Shaping a three-helix minibinder against a GntR family transcriptional regulator

The surface at issue here is a cleft-like patch built from two stretches of the target that lie far apart in its sequence. One, near the start of the chain, offers an exposed tryptophan, several acidic residues and some open backbone. The other, from the later helices and a loop between them, offers tyrosine and isoleucine surrounded by more acids and a few basic residues. The target is a GntR family transcriptional regulator from Peptoniphilus, a member of a large family of bacterial DNA-binding proteins. Every structure and every outcome described below was computed by a prediction model; none was measured in the laboratory.

Target sequence: MITLAENLYLDLRKRVVAGEWDVGQRINEKELAESLHVSRTPLRKALQEICKEGLLDYTKNFGYHIKLISIDDVNEIYKIRTSLEKLAFKEASKNLTKKSIDDINKILEYSEFAASKKDSESLIKYSNEYNEEIYKLAKMPRLRIIQTGLQNYLSRFRQISFSGDEGDRSRLAVEEHRLILEAMIGKDEAKLNAIIEQHLNRSYEYIVEIVNYENNKAKEMEIEDN

The binder is a minibinder of 79 residues, folded as three helices. Helices 1 and 3 face the target, and helix 2 lies mostly behind them.

Starting binder sequence: QDILTLFHRAYRLFFRLRRLRRRGLGPDDPEFREVREELKEIIRELEKAIAENTDPELIYAKRRGRRRAKHFQKYLDKV

Modelled complex:
């Protein structure tokens, strides 16, 4: 059974990841404890655990605050993601069958239709199904675990940059998925790698834009609070 | 609608509008006009959702939503 302290930790962690506080924003422990109807002791324990995970920082004389994410971190994460994506798609390409190609083509047809209707929920669903087929074909479950961990690190920014919701980005992502399948079928590793690099570089550019904006707003708040 | 959902939609539209401007597009472009009007509507919906919400546990989401709605509206006034 989950204890009261464990429920508090899970609730607060969820709210931090969801972006209820701005990047760099200090957490007012007294106010938060009052709003949640809990004492400060279990609240501090929960905040300490979230801080150990790297979602919060603690600064002497300031307290707990939402951790700033550096551009260097984003750069490193995207270099790793790109290498792992290339590996996953290369292995999946080796294991393509007529049936798996037909299955992926159907997912892409649904994605293209959803894009034409600006149906963001369906686009998210079919993008997930596309990725599931790729990882099934790749037969690399440990790689999938590593990729998920890297994506979770940027999860709050990815909610804003998600390509399935908005105009040009969602259309381009579906087009790229189609081109990737064509490169996989043709066993054209160079073309496959180039498309993957283009796709991830576009994602990188959006994430960097958001991170820069949030870091600038965090600096403005720090000046105002002082 | 959910305050956080409306907040994230406003953020995405704001960044999309900024990217259109960086491409040199403005009010004479149909996509620019569509995104600008959608952002205005989402800001109104966000402000309404914040005003109608009585859940004390959402105090931080509401404060953040108000600050960003002001910033997005200020940006809209310039474009």
């Amino acid at each position: 059974m989950i204890t009261l302290a464990e429920n508090l930790y899970l609730d607060l962690r969820k709210r931090v990841v969801a972006g209820e506080w701005d990047v760099g924003q200090r957490i007012n422990e007294k106010e938060l404890a009052e709003s949640l109807h809990v004492s400060r002791t279990p609240l501090r324990k929960a905040l300490q655990e979230i801080c150990k995970e790297g979602l919060l920082d603690y600064t002497k004389n300031f307290g707990y605050h939402i951790k700033l994410i550096s551009i260097d971190d984003v750069n490193e994460i995207y270099k790793i993601r790109t290498s792992l994506e290339k590996l996953a798609f290369k292995e999946a390409s080796k294991n393509l069958t007529k049936k798996s190609i037909d299955d992926i083509n159907k997912i892409l047809e649904y994605s293209e239709f959803a894009a034409s209707k600006k149906d963001s929920e369906s686009l998210i669903k079919y993008s997930n199904e596309y990725n599931e087929e790729i990882y099934k074909l790749a037969k690399m479950p440990r790689l999938r675990i590593i990729q998920t961990g890297l994506q979770n690190y940027l999860s709050r920014f990815r909610q804003i940059s998600f390509s399935g919701d908005e105009g040009d980005r969602s259309r381009l992502a579906v087009e790229e998925h189609r081109l990737i399948l064509e490169a996989m079928i043709g066993k054209d590793e160079a073309k496959l790698n180039a498309i993957i690099e283009q796709h991830l570089n576009r994602s990188y550019e959006y994430i960097v834009e958001i991170v820069n904006y949030e870091n600038n707003k965090a600096k403005e708040m720090e000046i105002e609070d002082n | 609608q959910d305050i956080l959902t409306l907040f994230h939609r406003a953020y995405r539209l704001f960044f999309r509008l900024r990217r259109l401007r960086r491409r040199g597009l403005g009010p004479d472009d149909p996509e620019f006009r569509e995104v600008r009007e959608e952002l205005k509507e989402i800001i109104r919906e966000l402000e309404k959702a914040i005003a109608e919400n009585t859940d004390p546990e959402l105090i931080y989401a509401k404060r953040r939503g108000r600050r960003r709605a002001k910033h997005f509206q200020k940006y809209l006034d310039k474009v």

In the starting model, binder helix 1 lays Tyr11, Phe14 and Phe15 against the target's Ile160 and Tyr213, while Arg12, Arg16, Arg19 and Arg22 reach target acids around them. Binder helix 3 sends Arg64, Arg67 and Arg68 toward the target's Asp22, with Arg64 and Arg68 also meeting Glu214. The loop before helix 3 runs past the target's Arg15 and Leu36. Each variant below was built on the best design so far and compared with it.

The first variant carried two edits, Glu57Gln in the loop and Tyr60Asn at the start of helix 3. Glu57 had used its backbone to hydrogen-bond the target's Arg15 and had rested on Leu36. Tyr60 had lain against Trp21, Glu31 and Leu32, with hydrogen bonds to Glu31 and the backbone of Leu32. Predicted binding was improved, and both edits were carried forward. Gln57 kept the backbone bond and added a side-chain hydrogen bond to the backbone of Ser35. Asn60 kept its contact with Trp21 and hydrogen-bonded Gln25. Removing a negative charge near Arg15 would not normally help, so the gain may owe more to the new polar contacts, but the two edits cannot be separated.

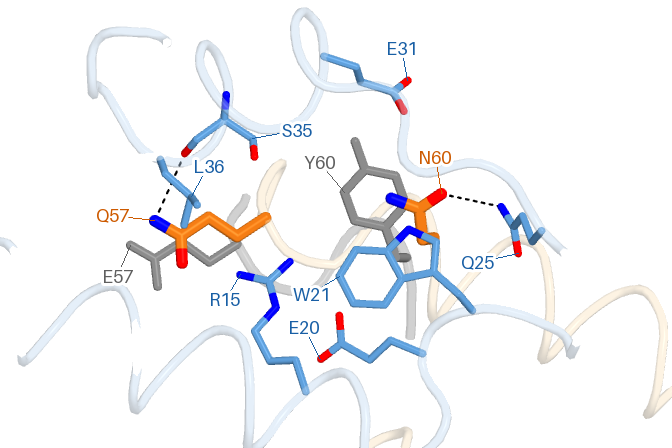
Binder edits Glu57Gln and Tyr60Asn near target residues Arg15, Trp21, Gln25, Ser35 and Leu36, with the old side chains in gray, the new ones in orange and the target's residues in blue. Here and below, any dashes link polar atoms that lie close in one sampled model; the text follows the consensus of the predictions, so the two can differ.

Position 60 changed again in the next variant, Asn60His. The asparagine had been touching the target's Trp21 and hydrogen-bonding Gln25. Predicted binding was reduced, so Asn60 stayed. His60 reached Trp21 and Glu20 and hydrogen-bonded Trp21, but the bond to Gln25 was gone, and the neighboring Arg64 no longer lay against Trp21. A likely reading is that the larger ring displaced contacts that the smaller asparagine had allowed.

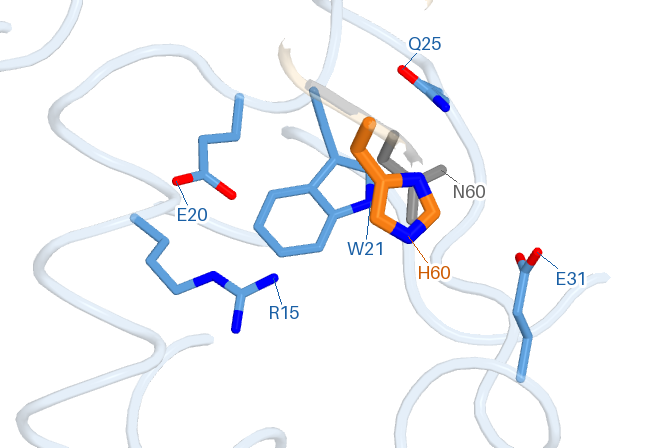
The edit Asn60His beside target residues Glu20, Trp21 and Gln25.

Two edits on helix 1 came next, His8Asn and Tyr11Ile. His8 had hydrogen-bonded the target's Gln159 and the backbone of Ala18. Tyr11 had covered Ile160, Tyr213 and Glu214, with a hydrogen bond to Glu214. Predicted affinity was much lower, and neither edit was kept. Asn8 was left with only a faint contact to Ala18, and Ile11 touched Ile160 alone. Isoleucine is greasy but cannot hydrogen-bond through its side chain, which may explain part of the loss; how much belongs to His8 this pair cannot say.

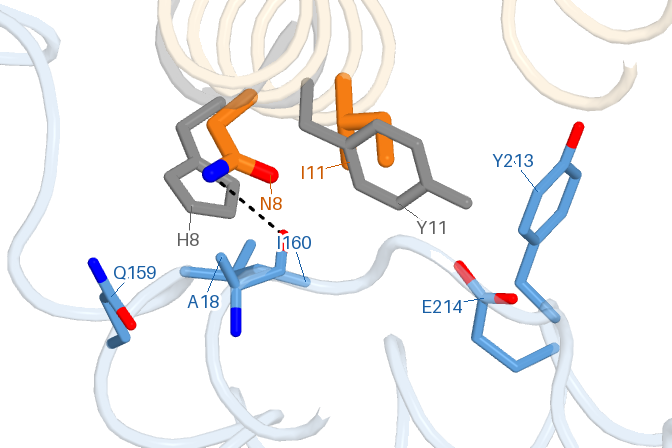
The edits His8Asn and Tyr11Ile beside target residues Ala18, Gln159, Ile160, Tyr213 and Glu214.

Asn60Asp tested a side chain of nearly the same size at position 60, where asparagine had been resting on the target's Trp21 and bonding to Gln25. Predicted binding was essentially unchanged, and the best design so far stood. Asp60 hydrogen-bonded both Trp21 and Gln25, yet its negative charge sat near the target's Glu31. The extra bond and the like charges may roughly cancel.

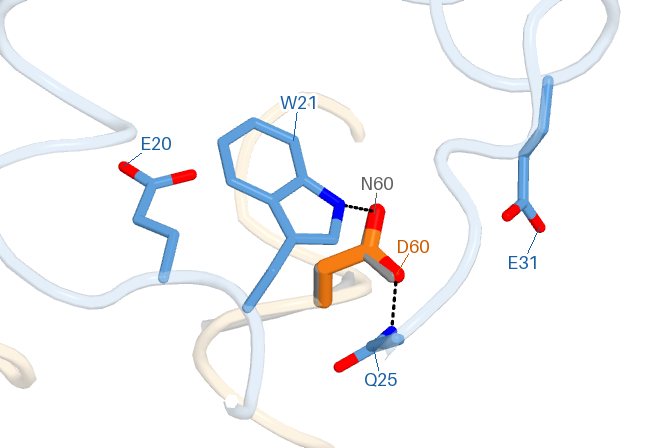
The edit Asn60Asp beside target residues Trp21, Gln25 and Glu31.

The following variant joined Ile59Arg and His71Glu, both on helix 3. Ile59 had touched the target's Glu31; His71 had hydrogen-bonded Tyr213 and lain against Tyr213 and Lys217. The prediction was about level with the best design so far, and neither edit was adopted. Arg59 made a salt bridge with Glu31, but the binder's Arg63 lost its own salt bridge to that same residue, so one charge pair seems to have replaced another. Glu71 kept the hydrogen bond to Tyr213 and the contact with Lys217.

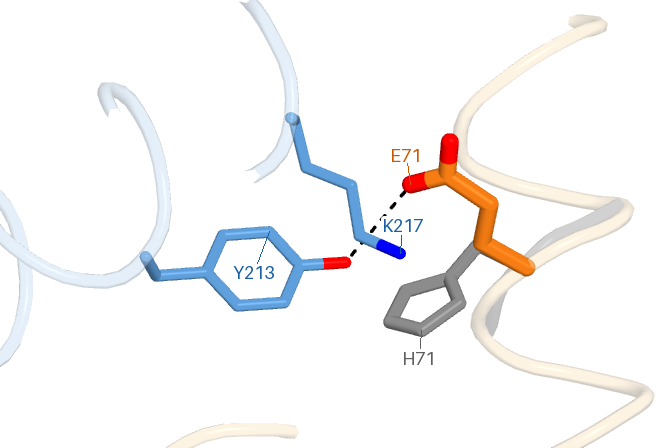
The edit His71Glu, one of a pair with Ile59Arg, beside target residues Tyr213 and Lys217.

Tyr75Phe, near the end of helix 3, removed a single hydroxyl group from a residue that had no steady contact with the target. Predicted binding was unchanged, and Tyr75 remained. Phe75 had no steady contact either, which fits the flat result.

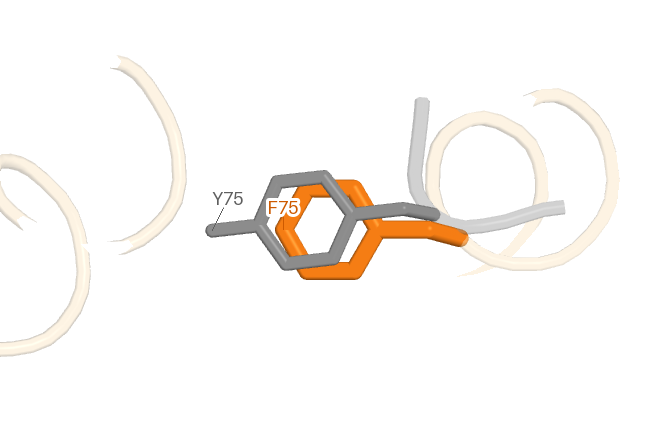
The edit Tyr75Phe near the end of binder helix 3, with no target residue close enough to be drawn.

On helix 1, Phe15Leu altered a residue that had touched the target's Ile160, Glu209, Ile210 and Tyr213. This too left predicted affinity about the same, and Phe15 was retained. Leu15 kept only Tyr213 from that group. Elsewhere, Gln57 gained a hydrogen bond to Arg15 and Arg18 came against Tyr213, while Arg64 lost its salt bridge to Glu214. The gains and losses may have balanced, since leucine is still a greasy side chain, though a smaller one.

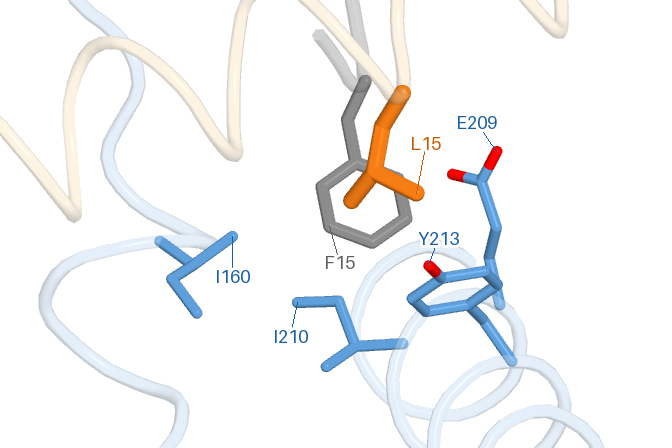
The edit Phe15Leu beside target residues Ile160, Glu209, Ile210 and Tyr213.

Arg12Leu changed a helix 1 residue that, in the best design so far, had hydrogen-bonded the backbone of the target's Gln159 and lain along Ile160. Predicted binding was reduced, and the arginine was kept. Leu12 moved against Gly164 and Asp165, and Phe15 lost its touch on Ile160. Leucine can neither hydrogen-bond through its side chain nor pair with a nearby acid, a probable reason for the drop.

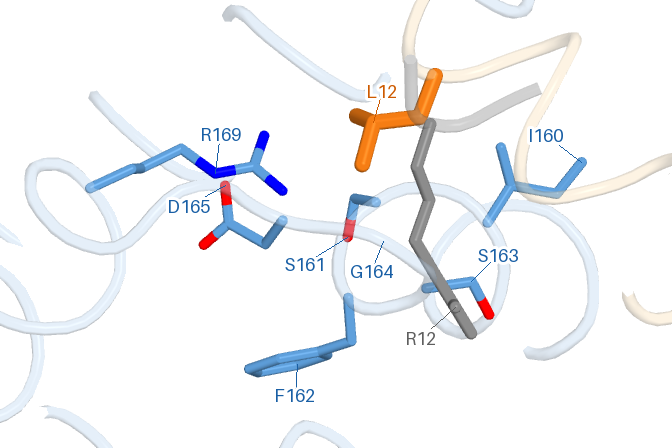
The edit Arg12Leu beside target residues Ile160, Gly164 and Asp165.

His71Glu returned, this time with Lys74Glu one turn further along helix 3. His71 had been bonded to the target's Tyr213 and in contact with Lys217; Lys74 had no steady target contact. Predicted affinity was higher, and both edits joined the best design so far. Glu71 held the hydrogen bond to Tyr213 and stayed against Lys217, while Glu74 still made no steady contact. A negative charge near Lys217 is a plausible benefit, but Lys74Glu was never tried alone, so the credit stays shared.

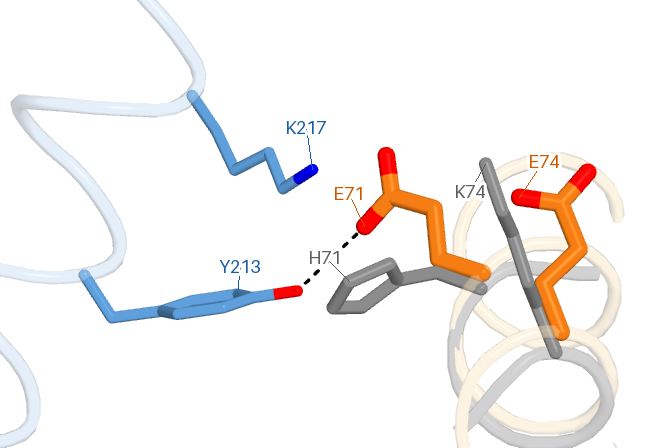
The edits His71Glu and Lys74Glu near target residues Tyr213 and Lys217.

Next came Arg19Gln on helix 1 with Leu58Ile in the loop. Arg19 had made salt bridges with the target's Glu166 and Glu209 and touched Tyr206, despite lying near the like-charged Arg169. Leu58 had only grazed Glu20. Predicted binding was greatly reduced, and both edits were dropped. Gln19 kept a hydrogen bond to Glu209 but had no charge to pair with either acid. Ile58 grazed Glu20 just as before, so the lost charge at position 19 is the likelier cause, though the pair does not prove it.

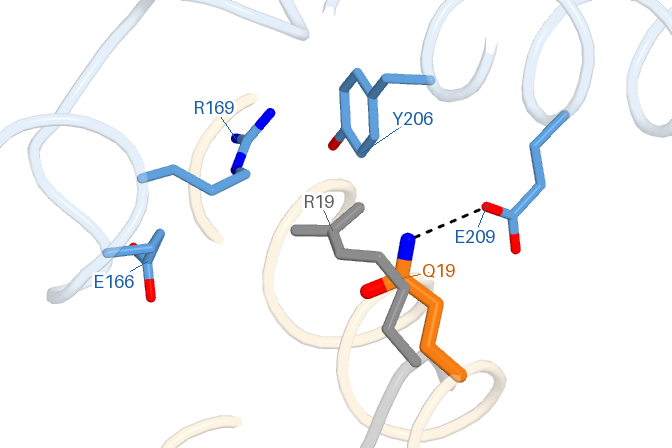
The edit Arg19Gln, made together with Leu58Ile, beside target residues Glu166, Arg169, Tyr206 and Glu209.

Tyr11Ile was then tried by itself. Tyr11 was still covering the target's Ile160, Tyr213 and Glu214 and hydrogen-bonding Glu214. Predicted affinity fell by a large margin, and Tyr11 stayed. Ile11 again touched only Ile160, and Arg12 lost both its salt bridge to Asp165 and its bond to the backbone of Gln159. This single edit shows that losing the tyrosine is enough for a large predicted loss, probably because isoleucine lacks both its aromatic ring and its hydroxyl.

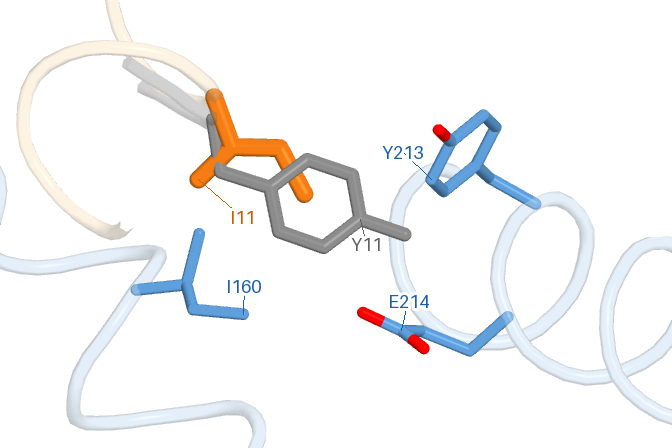
The edit Tyr11Ile beside target residues Ile160, Tyr213 and Glu214.

Arg12Gln and Ile59Val were combined in the next variant. Arg12 had paired with the target's Asp165, hydrogen-bonded the backbone of Gln159 and touched Ile160 and Phe162; Ile59 had rested on Glu31. Predicted binding was reduced, and neither edit was taken up. Gln12 met only Ser163, and Val59 had slight contact with Glu31. Glutamine is polar but uncharged, so it cannot replace the salt bridge, a likely contributor here, with some share possibly due to the shorter valine.

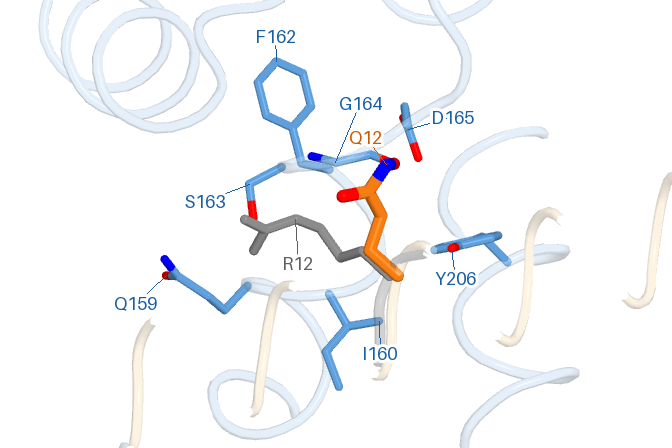
The edit Arg12Gln, made together with Ile59Val, beside target residues Gln159, Ile160, Phe162, Ser163 and Asp165.

Arg12Glu reversed the charge at the same position, alongside Arg18Ala. Arg12 had the contacts just described, and Arg18 had lain against the target's Tyr213. Predicted affinity was far lower, and both arginines were kept. Glu12 turned to Arg169 and formed a salt bridge there, while Ala18 had no steady contact. Placing a negative charge in this acidic neighborhood probably hurt, and the new salt bridge did not make up for it; Arg18Ala may have added to the loss.

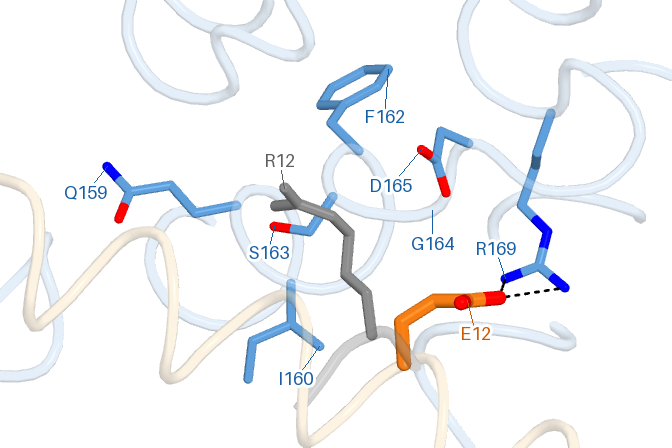
The edit Arg12Glu, made together with Arg18Ala, beside target residues Gln159, Ile160, Asp165 and Arg169.

Arg12Tyr was paired with Arg67Ile on helix 3. Besides the Arg12 contacts, this put at stake a salt bridge between Arg67 and the target's Asp22. Predicted binding was again greatly reduced, and the best design so far was unaltered. Tyr12 spread over Ser161, Ser163, Gly164 and Asp165, yet Ile67 touched nothing steadily. Both edits removed a positive charge that had faced an acid, which may account for the fall, without showing which mattered more.

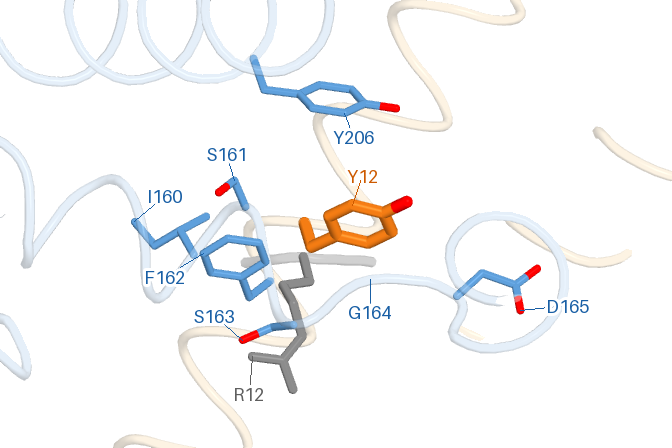
The edit Arg12Tyr, made together with Arg67Ile, beside target residues Ser161, Ser163, Gly164 and Asp165.

The next pair was Tyr11Glu and Glu71Gln. Tyr11 had its usual contacts with the target's Ile160, Tyr213 and Glu214; Glu71 had hydrogen-bonded Tyr213 and touched Lys217. The model predicted much weaker binding, and both edits were set aside. Glu11 gained a salt bridge with Arg156 but came near the like-charged Glu214 and lost Tyr213. Gln71 kept Lys217 and lost its bond to Tyr213. The loss of the aromatic ring at position 11 is a likely factor, in line with Tyr11Ile.

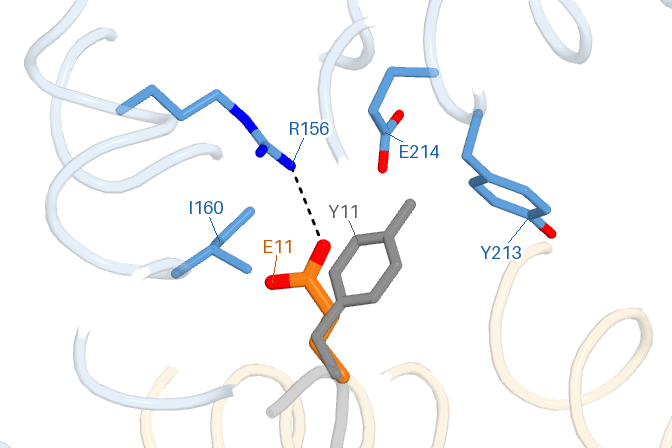
The edit Tyr11Glu, made together with Glu71Gln, beside target residues Arg156, Ile160, Tyr213 and Glu214.

Arg64Leu, a single edit on helix 3, replaced a residue that had formed salt bridges with the target's Asp22 and Glu214, hydrogen-bonded the backbone of Gly19 and touched Trp21. Predicted binding was reduced, and Arg64 was retained. Leu64 touched only Glu20. Leucine carries no charge to offer the two acids, which probably explains the drop.

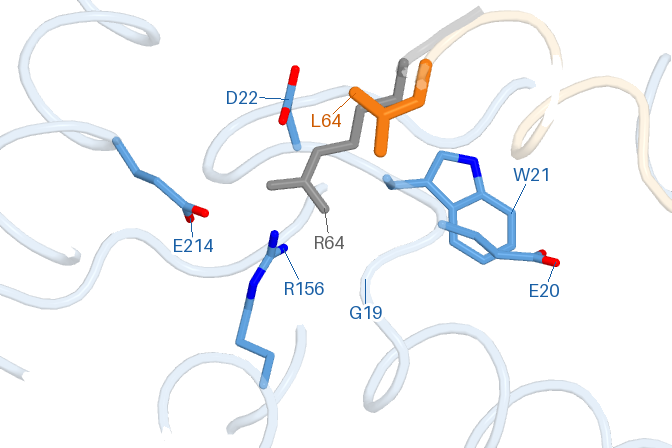
The edit Arg64Leu beside target residues Gly19, Glu20, Trp21, Asp22 and Glu214.

Ile43Thr lay on helix 2, where the isoleucine had no steady contact with the target. Predicted binding was improved, and the edit was carried forward. Thr43 made no steady contact either. Arg19 came against the target's Glu209, while Arg16 lost a hydrogen bond to the backbone of Asp165. These small shifts do not clearly explain the gain.

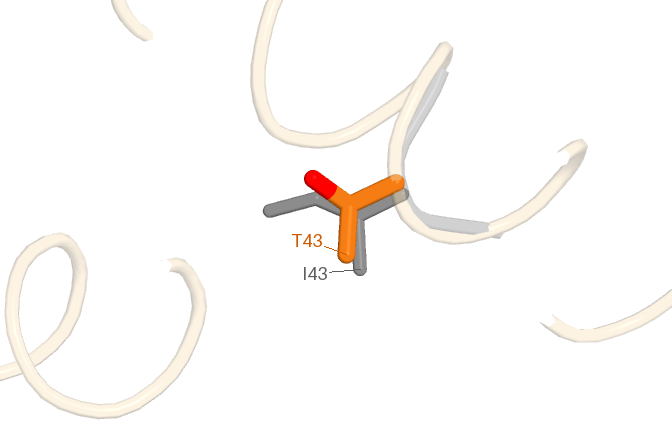
The edit Ile43Thr on binder helix 2, with no target residue close enough to be drawn.

That variant is the overall best. It differs from the start by Ile43Thr, Glu57Gln, Tyr60Asn, His71Glu and Lys74Glu, and its predicted binding is far better than the starting design's. In its final model, Glu71 also forms a salt bridge with the target's Lys217.

Final binder sequence: QDILTLFHRAYRLFFRLRRLRRRGLGPDDPEFREVREELKEITRELEKAIAENTDPQLINAKRRGRRRAKEFQEYLDKV

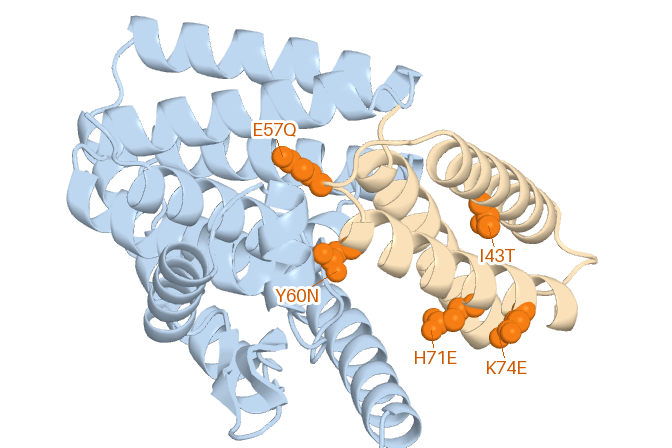
The whole final complex, with the target in pale blue, the binder in pale orange and the side chains that differ from the start as orange spheres.

What the predictions favor for this target is a binder with an aromatic anchor ringed by positive charge. At binder position 11, tyrosine is the clearest need: it meets the target's Ile160, Tyr213 and Glu214, and isoleucine alone was enough for a large predicted loss. Position 15 is more forgiving, since leucine did about as well as phenylalanine. Arginine is favored at position 12, beside Asp165 and the backbone of Gln159; leucine alone lowered the prediction, and glutamine, glutamate and tyrosine did so in company with other edits. Arginine is also favored at position 64, facing Asp22 and Glu214. At position 19, near Glu166 and Glu209, the same preference is likely but rests on a paired edit, as does the case for Arg67 opposite Asp22.

Near Trp21 and Gln25, position 60 suits a small polar side chain: asparagine and aspartate were predicted equal, and histidine worse. Glutamine at 57 and glutamate at 71, close to Lys217, belong to the best design, but each arrived with a partner, so their separate worth is unsettled. The predictions advise against giving up the tyrosine at 11 or trading the arginines that face target acids for greasy, neutral or acidic side chains. They also suggest not ignoring positions away from the interface, since Ile43Thr helped for reasons the contacts do not reveal.